Q: The target is the sulfur carrier protein ThiS from Spirosomataceae: MTIFVNNQPVELTGKLTIPQLLRDQQVAHLKGLAIAINDFVITKSDWEQVVFQENDQVTIIRASQGG

The starting antibody Fv, with its heavy (H:) and light (L:) chains each numbered sequentially, is: VH: QVQLQQPGAELVKPGASVKLSCKASGYIYDDDLIHWVKQRPGHGLEWIGEILLSKGTANYNEKIQKKATLTADKSSSTAFMQLSSLTSEDSAVYYCARSRKGKAIRVWGAGTTVTVSS VL: DILLTQSPAILSVSPGERVSFSCRASQSVLFFVHWYQQRTNGSPRLLIKYEDVLMSGIPSRFSGSGSGTDFTLSINSVESEDIANYYCQQDFTSTFTFGSGTKLEIK

The two are predicted to dock like this:
């Protein structure tokens, strides 16, 4: 199954949660992090529950301001 | 509702081996993991490793890999941990715990108290 | 391995007081910190996942916060049933680690 993370194709070979995706992408910054799928923001409390669909457009949004 | 069943206690002699069981109740998903955690008296929690119930593939804490061997029997929904060459330092409560892959650990067994008597 | 350092080892507070538990990671674990309660003779119980997500069935007096390496569990009004050991845990890496724990005592 293929999804798109910030317009880059990512091939999923099994079930993957948003937390697992962020770990695999080695996302280091916590502040200002937001996740959207197909332009809908997913709140952190729902991240484990998301099931990716073929061709999902995943946007990882990071604020660039300092802490 | 998912539960994990562990025997309450095991009494073993130094130098022997013990095989601890952890039976999962309920439906077993392809991505179910069983974790094993050691707690010595007066000490905190130490993660030993995890095993994927569906395939029997294991991942270990590298510092303690030689002490423990993880196996799974999918047909009985049971994970096993064999501890070999037991010493007094292996006397502890051993918990099993369940998660789905990529999710936080939610369900814990009651633990098995292993006592290694000299 | 990522070391999680919890301080202090023992917190002693009066009923109704606010208490905070500290967990410091040796390197950033992003938001991959979980908090567990373990009562005497009990199994660990998940309170908070991913830094600040309160688990269903856990009283709202529990909360979590953090910043990559420094994480806090708080109880805003301590009750007698909260007497327990509290552990942080990370699953950012493939080798999970737990903090050393903080024991909560009620005066």
């Amino acid at each position: 199954m293929t999804i798109f993370v910030n317009n880059q194709p990512v091939e999923l070979t099994g079930k993957l949660t948003i937390p697992q995706l962020l770990r695999d992408q080695q996302v280091a910054h916590l502040k200002g992090l937001a996740i959207a799928i197909n332009d809908f923001v997913i709140t952190k409390s729902d991240w484990e529950q998301v099931v990716f669909q073929e061709n999902d457009q995943v946007t990882i949004i990071r604020a660039s301001q300092g802490g | 509702q998912v539960q994990l069943q562990q025997p309450g206690a095991e009494l073993v002699k130094p130098g022997a081996s013990v095989k601890l069981s952890c039976k999962a109740s309920g439906y077993i998903y392809d991505d179910d993991l069983i974790h094993w955690v050691k707690q010595r008296p007066g000490h905190g929690l130490e993660w030993i490793g995890e095993i994927l119930l569906s395939k029997g593939t294991a991942n270990y804490n590298e510092k303690i890999q030689k002490k423990a061997t993880l196996t799974a029997d999918k047909s009985s929904s049971t994970a096993f941990m064999q501890l070999s060459s037991l010493t007094s330092e292996d006397s502890a409560v051993y918990y099993c715990a369940r998660s789905r892959k990529g999710k936080a650990i939610r369900v814990w067994g009651a633990g098995t108290t292993v006592t290694v008597s000299s | 391995d990522i070391l999680l350092t919890q301080s202090p080892a023992i917190l002693s507070v009066s009923p109704g007081e606010r208490v905070s538990f500290s967990c410091r990671a040796s390197q950033s674990v992003l938001f991959f910190v979980h908090w567990y309660q373990q009562r005497t003779n009990g199994s660990p119980r998940l309170l908070i996942k991913y830094e600040d997500v309160l688990m269903s069935g856990i009283p709202s007096r529990f909360s979590g916060s953090g910043s990559g390496t420094d994480f806090t569990l708080s109880i805003n009004s301590v009750e007698s049933e909260d007497i327990a050991n509290y552990y942080c845990q990370q699953d950012f890496t493939s080798t999970f680690t737990f903090g050393s724990g903080t024991k909560l005592e009620i005066k």

A: All structures and binding effects here are computed predictions, with no experimental measurements behind them.

Q: What does L:Y50K, in CDR-L2, do?

A: It is predicted to weaken binding greatly. L:Tyr50 rests against target Pro19 and Glu48, hydrogen-bonds to Glu48, and uses its backbone to hydrogen-bond to target Lys44. With lysine there, the model cannot place the antibody reliably. Lysine could in principle pair with glutamate, but that apparently does not make up for losing tyrosine's broad ring and hydroxyl. The starting design remains the running best.

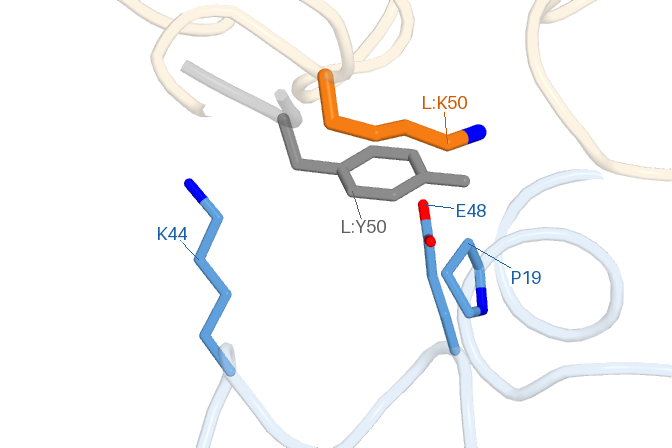
L:Y50K beside target Pro19, Lys44 and Glu48, with the old side chain in gray, the new one in orange and target residues in blue. Throughout, dashed lines are the polar contacts of just the one model drawn; the text counts only contacts that most of the models share.

Q: And lysine at the next position, L:E51K?

A: This mutant is a far poorer predicted binder and is set aside. L:Glu51 forms a salt bridge with target Lys44. The mutant has no dependable bound structure, but a likely explanation is that reversing the charge turns an attraction to Lys44 into a repulsion.

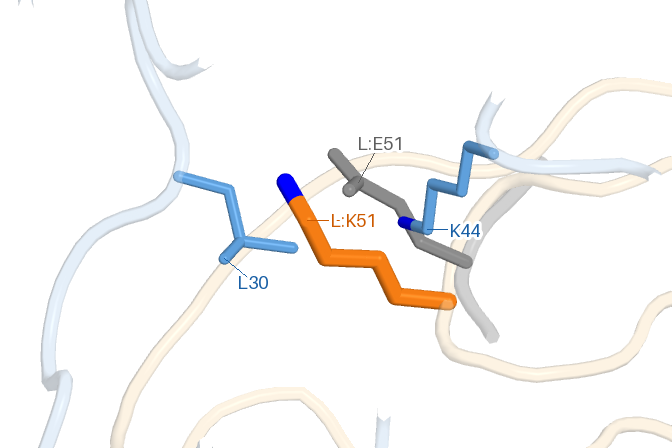
L:E51K, shown with target Leu30 and Lys44.

Q: How does an acidic replacement, L:Y50D, fare?

A: Predicted affinity decreases sharply, and no convincing complex emerges. Aspartate is much shorter than tyrosine, so it probably cannot cover target Pro19, and it would bring negative charge close to target Glu48. Since both charges do badly, losing the tyrosine looks like the shared cause.

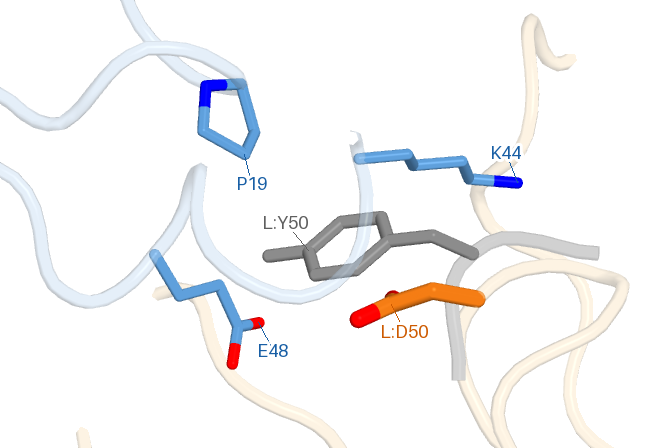
L:Y50D, with target Pro19, Lys44 and Glu48 drawn.

Q: What happens with L:F31K, in CDR-L1?

A: By the model, the antibody is much less likely to bind. L:Phe31 nestles among target Pro19, Leu22, Leu30, Lys44 and Trp47, a largely hydrophobic patch. Where the mutant would sit is uncertain. Presumably a charged amine is costly to bury there, particularly beside another lysine, so the phenylalanine stays.

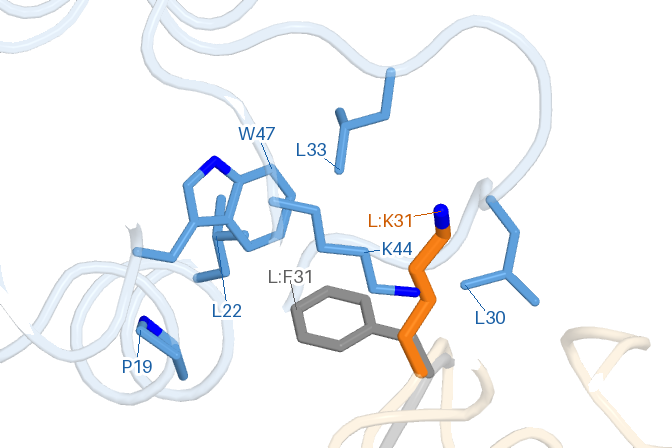
L:F31K laid onto the earlier design's pose, among target Pro19, Leu22, Leu30, Leu33, Lys44 and Trp47.

Q: What about arginine in CDR-L2, L:Y50R?

A: That mutation is predicted to diminish binding severely. Arginine has a flat end group that can stack and pair with carboxylates, yet the model finds no trustworthy arrangement for this mutant. Size and positive charge seem unable to reproduce the way tyrosine fits against target Pro19 and Glu48.

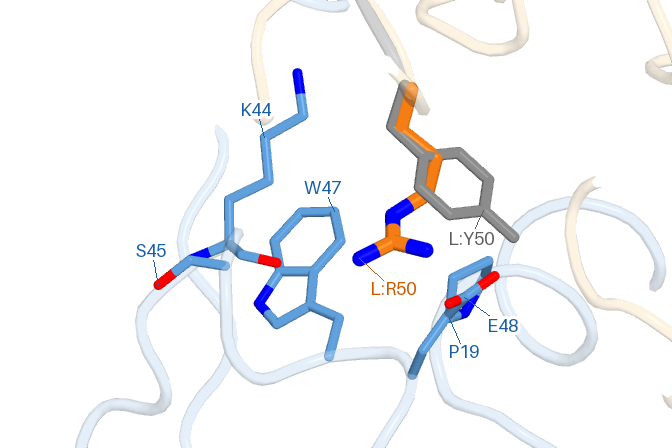
L:Y50R superimposed on the earlier design's pose, with target Pro19, Lys44, Ser45, Trp47 and Glu48.

Q: And glutamate there, L:Y50E?

A: It also gives a much poorer predicted binder, with its contacts unresolved. Glutamate reaches farther than aspartate, but it still offers target Pro19 no ring and would normally be unable to donate a side-chain hydrogen bond to target Glu48. Repulsion between the acids may add to the cost.

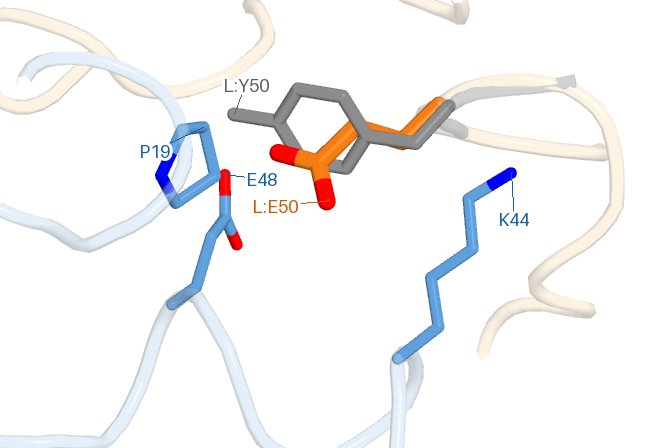
L:Y50E placed on the earlier design's pose, beside target Pro19, Lys44 and Glu48.

Q: How does the uncharged L:Y50N compare?

A: Predicted affinity decreases, though less steeply than with the charged replacements. The bound arrangement is again uncertain. This suggests that charge aggravates the loss, while a small neutral amide still cannot supply tyrosine's packing. The running best is still the starting design.

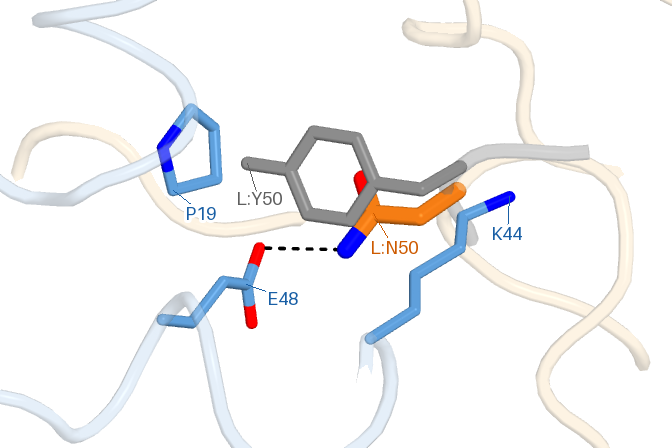
L:Y50N, shown with target Pro19, Lys44 and Glu48.

Q: What is the effect of L:F32H, in CDR-L1?

A: Predicted affinity is essentially unchanged. L:Phe32 lies against target Pro19 and Arg23. Histidine keeps the Pro19 contact and adds a hydrogen bond to its backbone, but gives up the packing with Arg23. Elsewhere, L:Lys49 stops packing against target Glu48. The gain and losses may cancel, and the mutation is not carried forward.

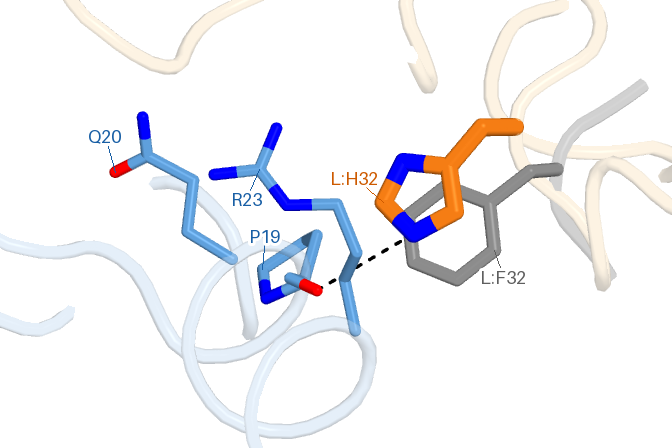
L:F32H beside target Pro19, Gln20 and Arg23.

Q: What does the framework mutation L:K49R do?

A: It is predicted to strengthen binding, and this mutant becomes the running best. L:Lys49 leans on target Glu48 and forms a salt bridge with it. Arginine preserves the bridge and hydrogen-bonds to the backbone of target Ser45, while H:Arg106 gains its own salt bridge to Glu48. Arginine can donate hydrogen bonds in several directions, which plausibly supports this richer polar network.

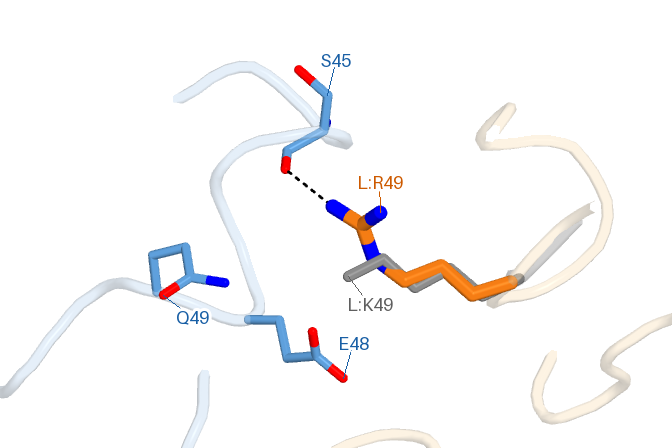
L:K49R, with target Ser45, Glu48 and Gln49 drawn.

Q: And the opposite exchange in CDR-H3, H:R106K?

A: The mutant is about as likely to bind as the running best, by the model. Lysine forms a salt bridge to target Glu48 just as arginine does, so positive charge seems to matter more here than the shape of the group carrying it. H:Arg106 is retained.

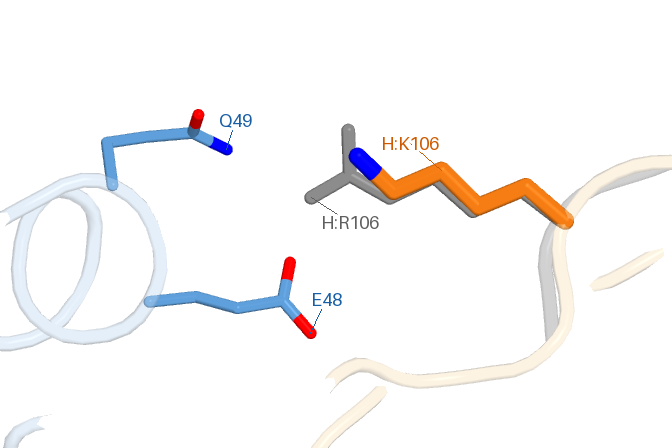
H:R106K near target Glu48 and Gln49.

Q: How does L:V53A, in CDR-L2, turn out?

A: There is a large decrease in predicted affinity, so valine stays. L:Val53 sits snugly against target Lys44 and Ser45, whereas alanine only grazes Lys44. H:Lys103 gains a hydrogen bond to the backbone of target Glu48, evidently without compensating. Valine's branched side chain probably fills space against this helical stretch that a methyl group leaves open.

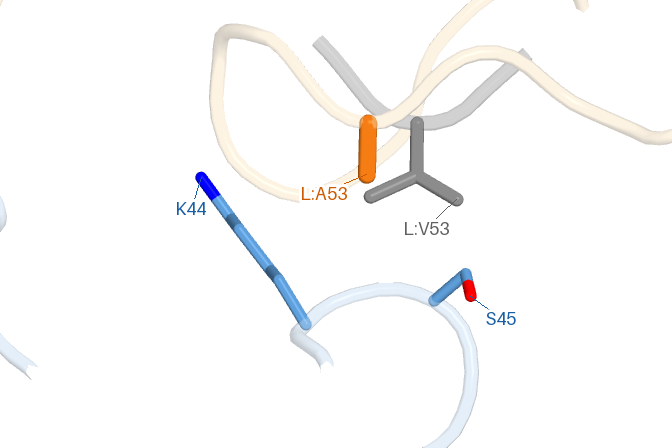
L:V53A beside target Lys44 and Ser45.

Q: What about L:F32N, back in CDR-L1?

A: It is predicted to weaken binding substantially and is dropped. No reliable complex shows what replaces the phenylalanine's contacts with target Pro19 and Arg23. Histidine is tolerated here in the starting design and asparagine is not tolerated in this one, although both are polar, which points to a need for an aromatic ring.

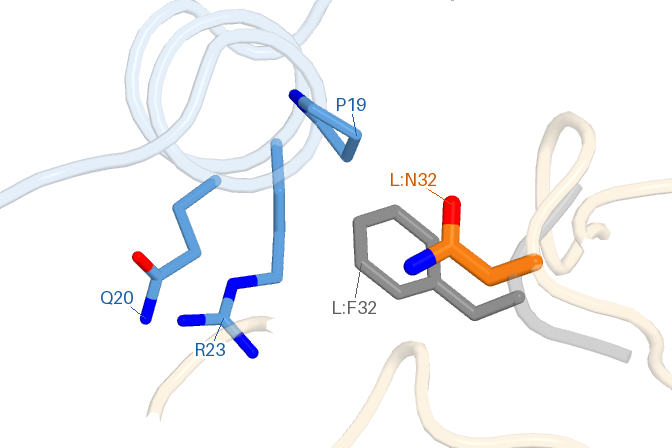
L:F32N, shown with target Pro19, Gln20 and Arg23.

Q: What comes of H:A104T, in CDR-H3?

A: The result is a better predicted binder, which takes over as the running best with L:K49R still in place. H:Ala104 hydrogen-bonds to target Glu48 through its backbone alone. Threonine keeps that bond and adds one from its side chain. The likely benefit is a hydroxyl placed where the glutamate is already held, with little extra bulk.

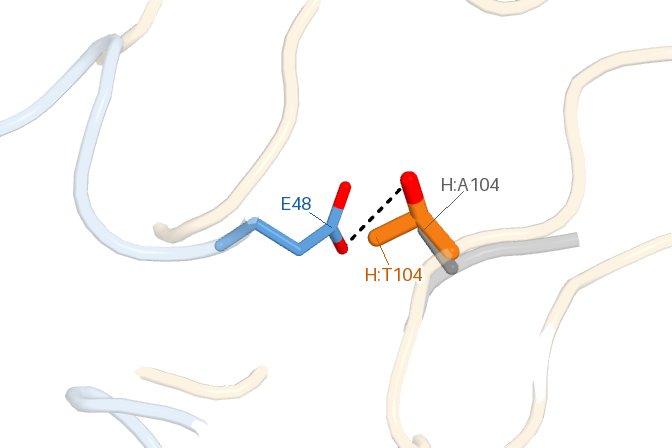
H:A104T next to target Glu48.

Q: And H:D31Y, in CDR-H1?

A: This mutant is far less likely to bind, by the model, and is not kept. H:Asp31 only brushes target Lys15, while tyrosine packs against it. Hydrogen bonds also appear from the H:Gly102 backbone to target Thr17 and from H:Lys103 to the backbone of target Glu48. However, L:Phe31 trades target Pro19 and Leu30 for Leu33, and L:Leu30 loses target Arg23. The antibody may be shifting, gaining at the edge at the expense of central packing. Removing an acid near Lys15 could also contribute.

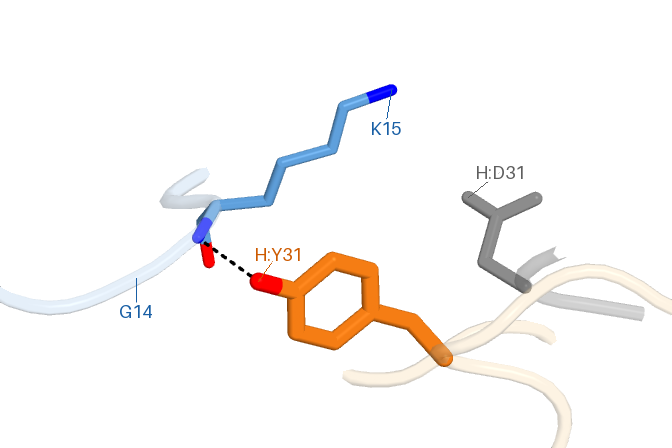
H:D31Y, with target Gly14 and Lys15 drawn.

Q: What does L:L30M do in CDR-L1?

A: It is predicted to boost binding and joins the running best. Just before this mutation, L:Leu30 contacts target Arg23 and Ala28. Methionine holds both and also reaches target Val27. Its longer, unbranched chain probably follows the surface from the helix into the adjoining loop more easily, while remaining hydrophobic.

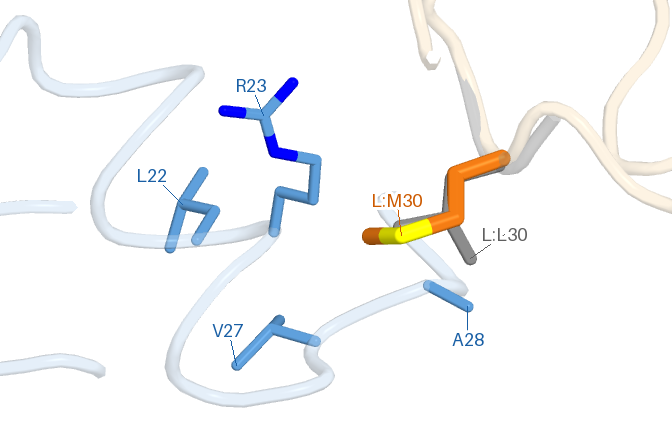
L:L30M among target Leu22, Arg23, Val27 and Ala28.

Q: How about H:G102H, in CDR-H3?

A: Predicted affinity stays about level, and glycine remains. H:Gly102 makes only glancing contact with target Thr17, Gln20 and Glu48, whereas histidine settles against target Leu16 and Gln20. The contacts do not explain why this added packing brings no benefit.

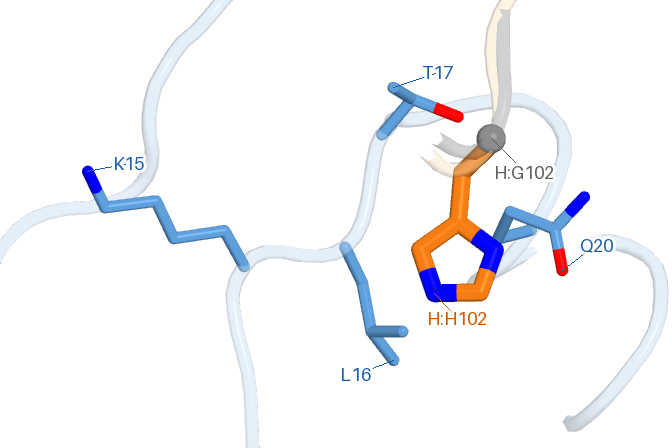
H:G102H beside target Lys15, Leu16, Thr17 and Gln20.

Q: What happens with L:D91V, in CDR-L3?

A: The mutation is predicted to diminish binding, leaving the running best as it is. Aspartate and valine both merely skim target Arg23. The differences lie elsewhere: H:Lys103 loses its packing with target Thr17 and Glu48, and L:Arg49 loses its salt bridge to Glu48. L:Asp91 may therefore help position other binder residues, though the contacts do not show how.

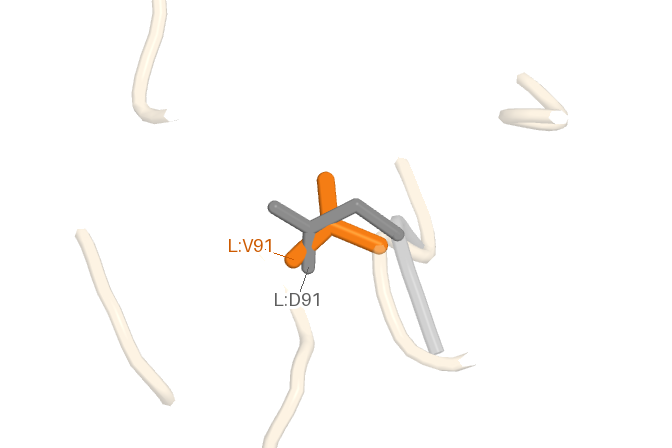
L:D91V, with no target residue close enough to be drawn.

Q: Which design is best overall?

A: The one combining L:K49R, H:A104T and L:L30M is a far better predicted binder than the start, and its interface is modelled with confidence. Its sequence is: VH: QVQLQQPGAELVKPGASVKLSCKASGYIYDDDLIHWVKQRPGHGLEWIGEILLSKGTANYNEKIQKKATLTADKSSSTAFMQLSSLTSEDSAVYYCARSRKGKTIRVWGAGTTVTVSS VL: DILLTQSPAILSVSPGERVSFSCRASQSVMFFVHWYQQRTNGSPRLLIRYEDVLMSGIPSRFSGSGSGTDFTLSINSVESEDIANYYCQQDFTSTFTFGSGTKLEIK

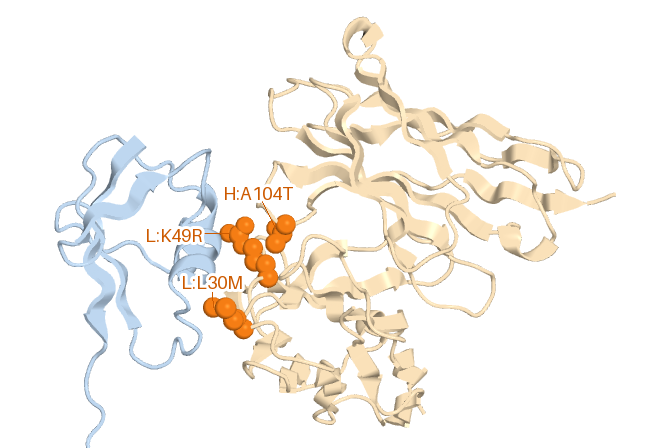
The whole final complex, with the target in pale blue, the binder in pale orange and side chains that differ from the start as orange spheres.

Q: What does this target want from a binder?

A: The predictions favor aromatic rings around target Pro19: tyrosine at L:50, phenylalanine at L:31, and phenylalanine or histidine at L:32. Beside them, they favor flexible methionine at L:30 to cover target Arg23, Val27 and Ala28, and branched valine at L:53 against target Lys44 and Ser45.

They also favor surrounding target Glu48 with positive charges and hydrogen-bond donors, namely arginine at L:49, threonine at H:104, and arginine or lysine at H:106. Target Lys44 is met by the acids L:Glu51 and L:Asp52.

By the model, the things to avoid are replacing the central rings with charged or small polar side chains, reversing the charge at L:51, shrinking L:53 and exchanging L:Asp91 for valine. Extra bulk at the edge, as at H:31, is also disfavored when it comes with a loss of the light chain's hydrophobic packing.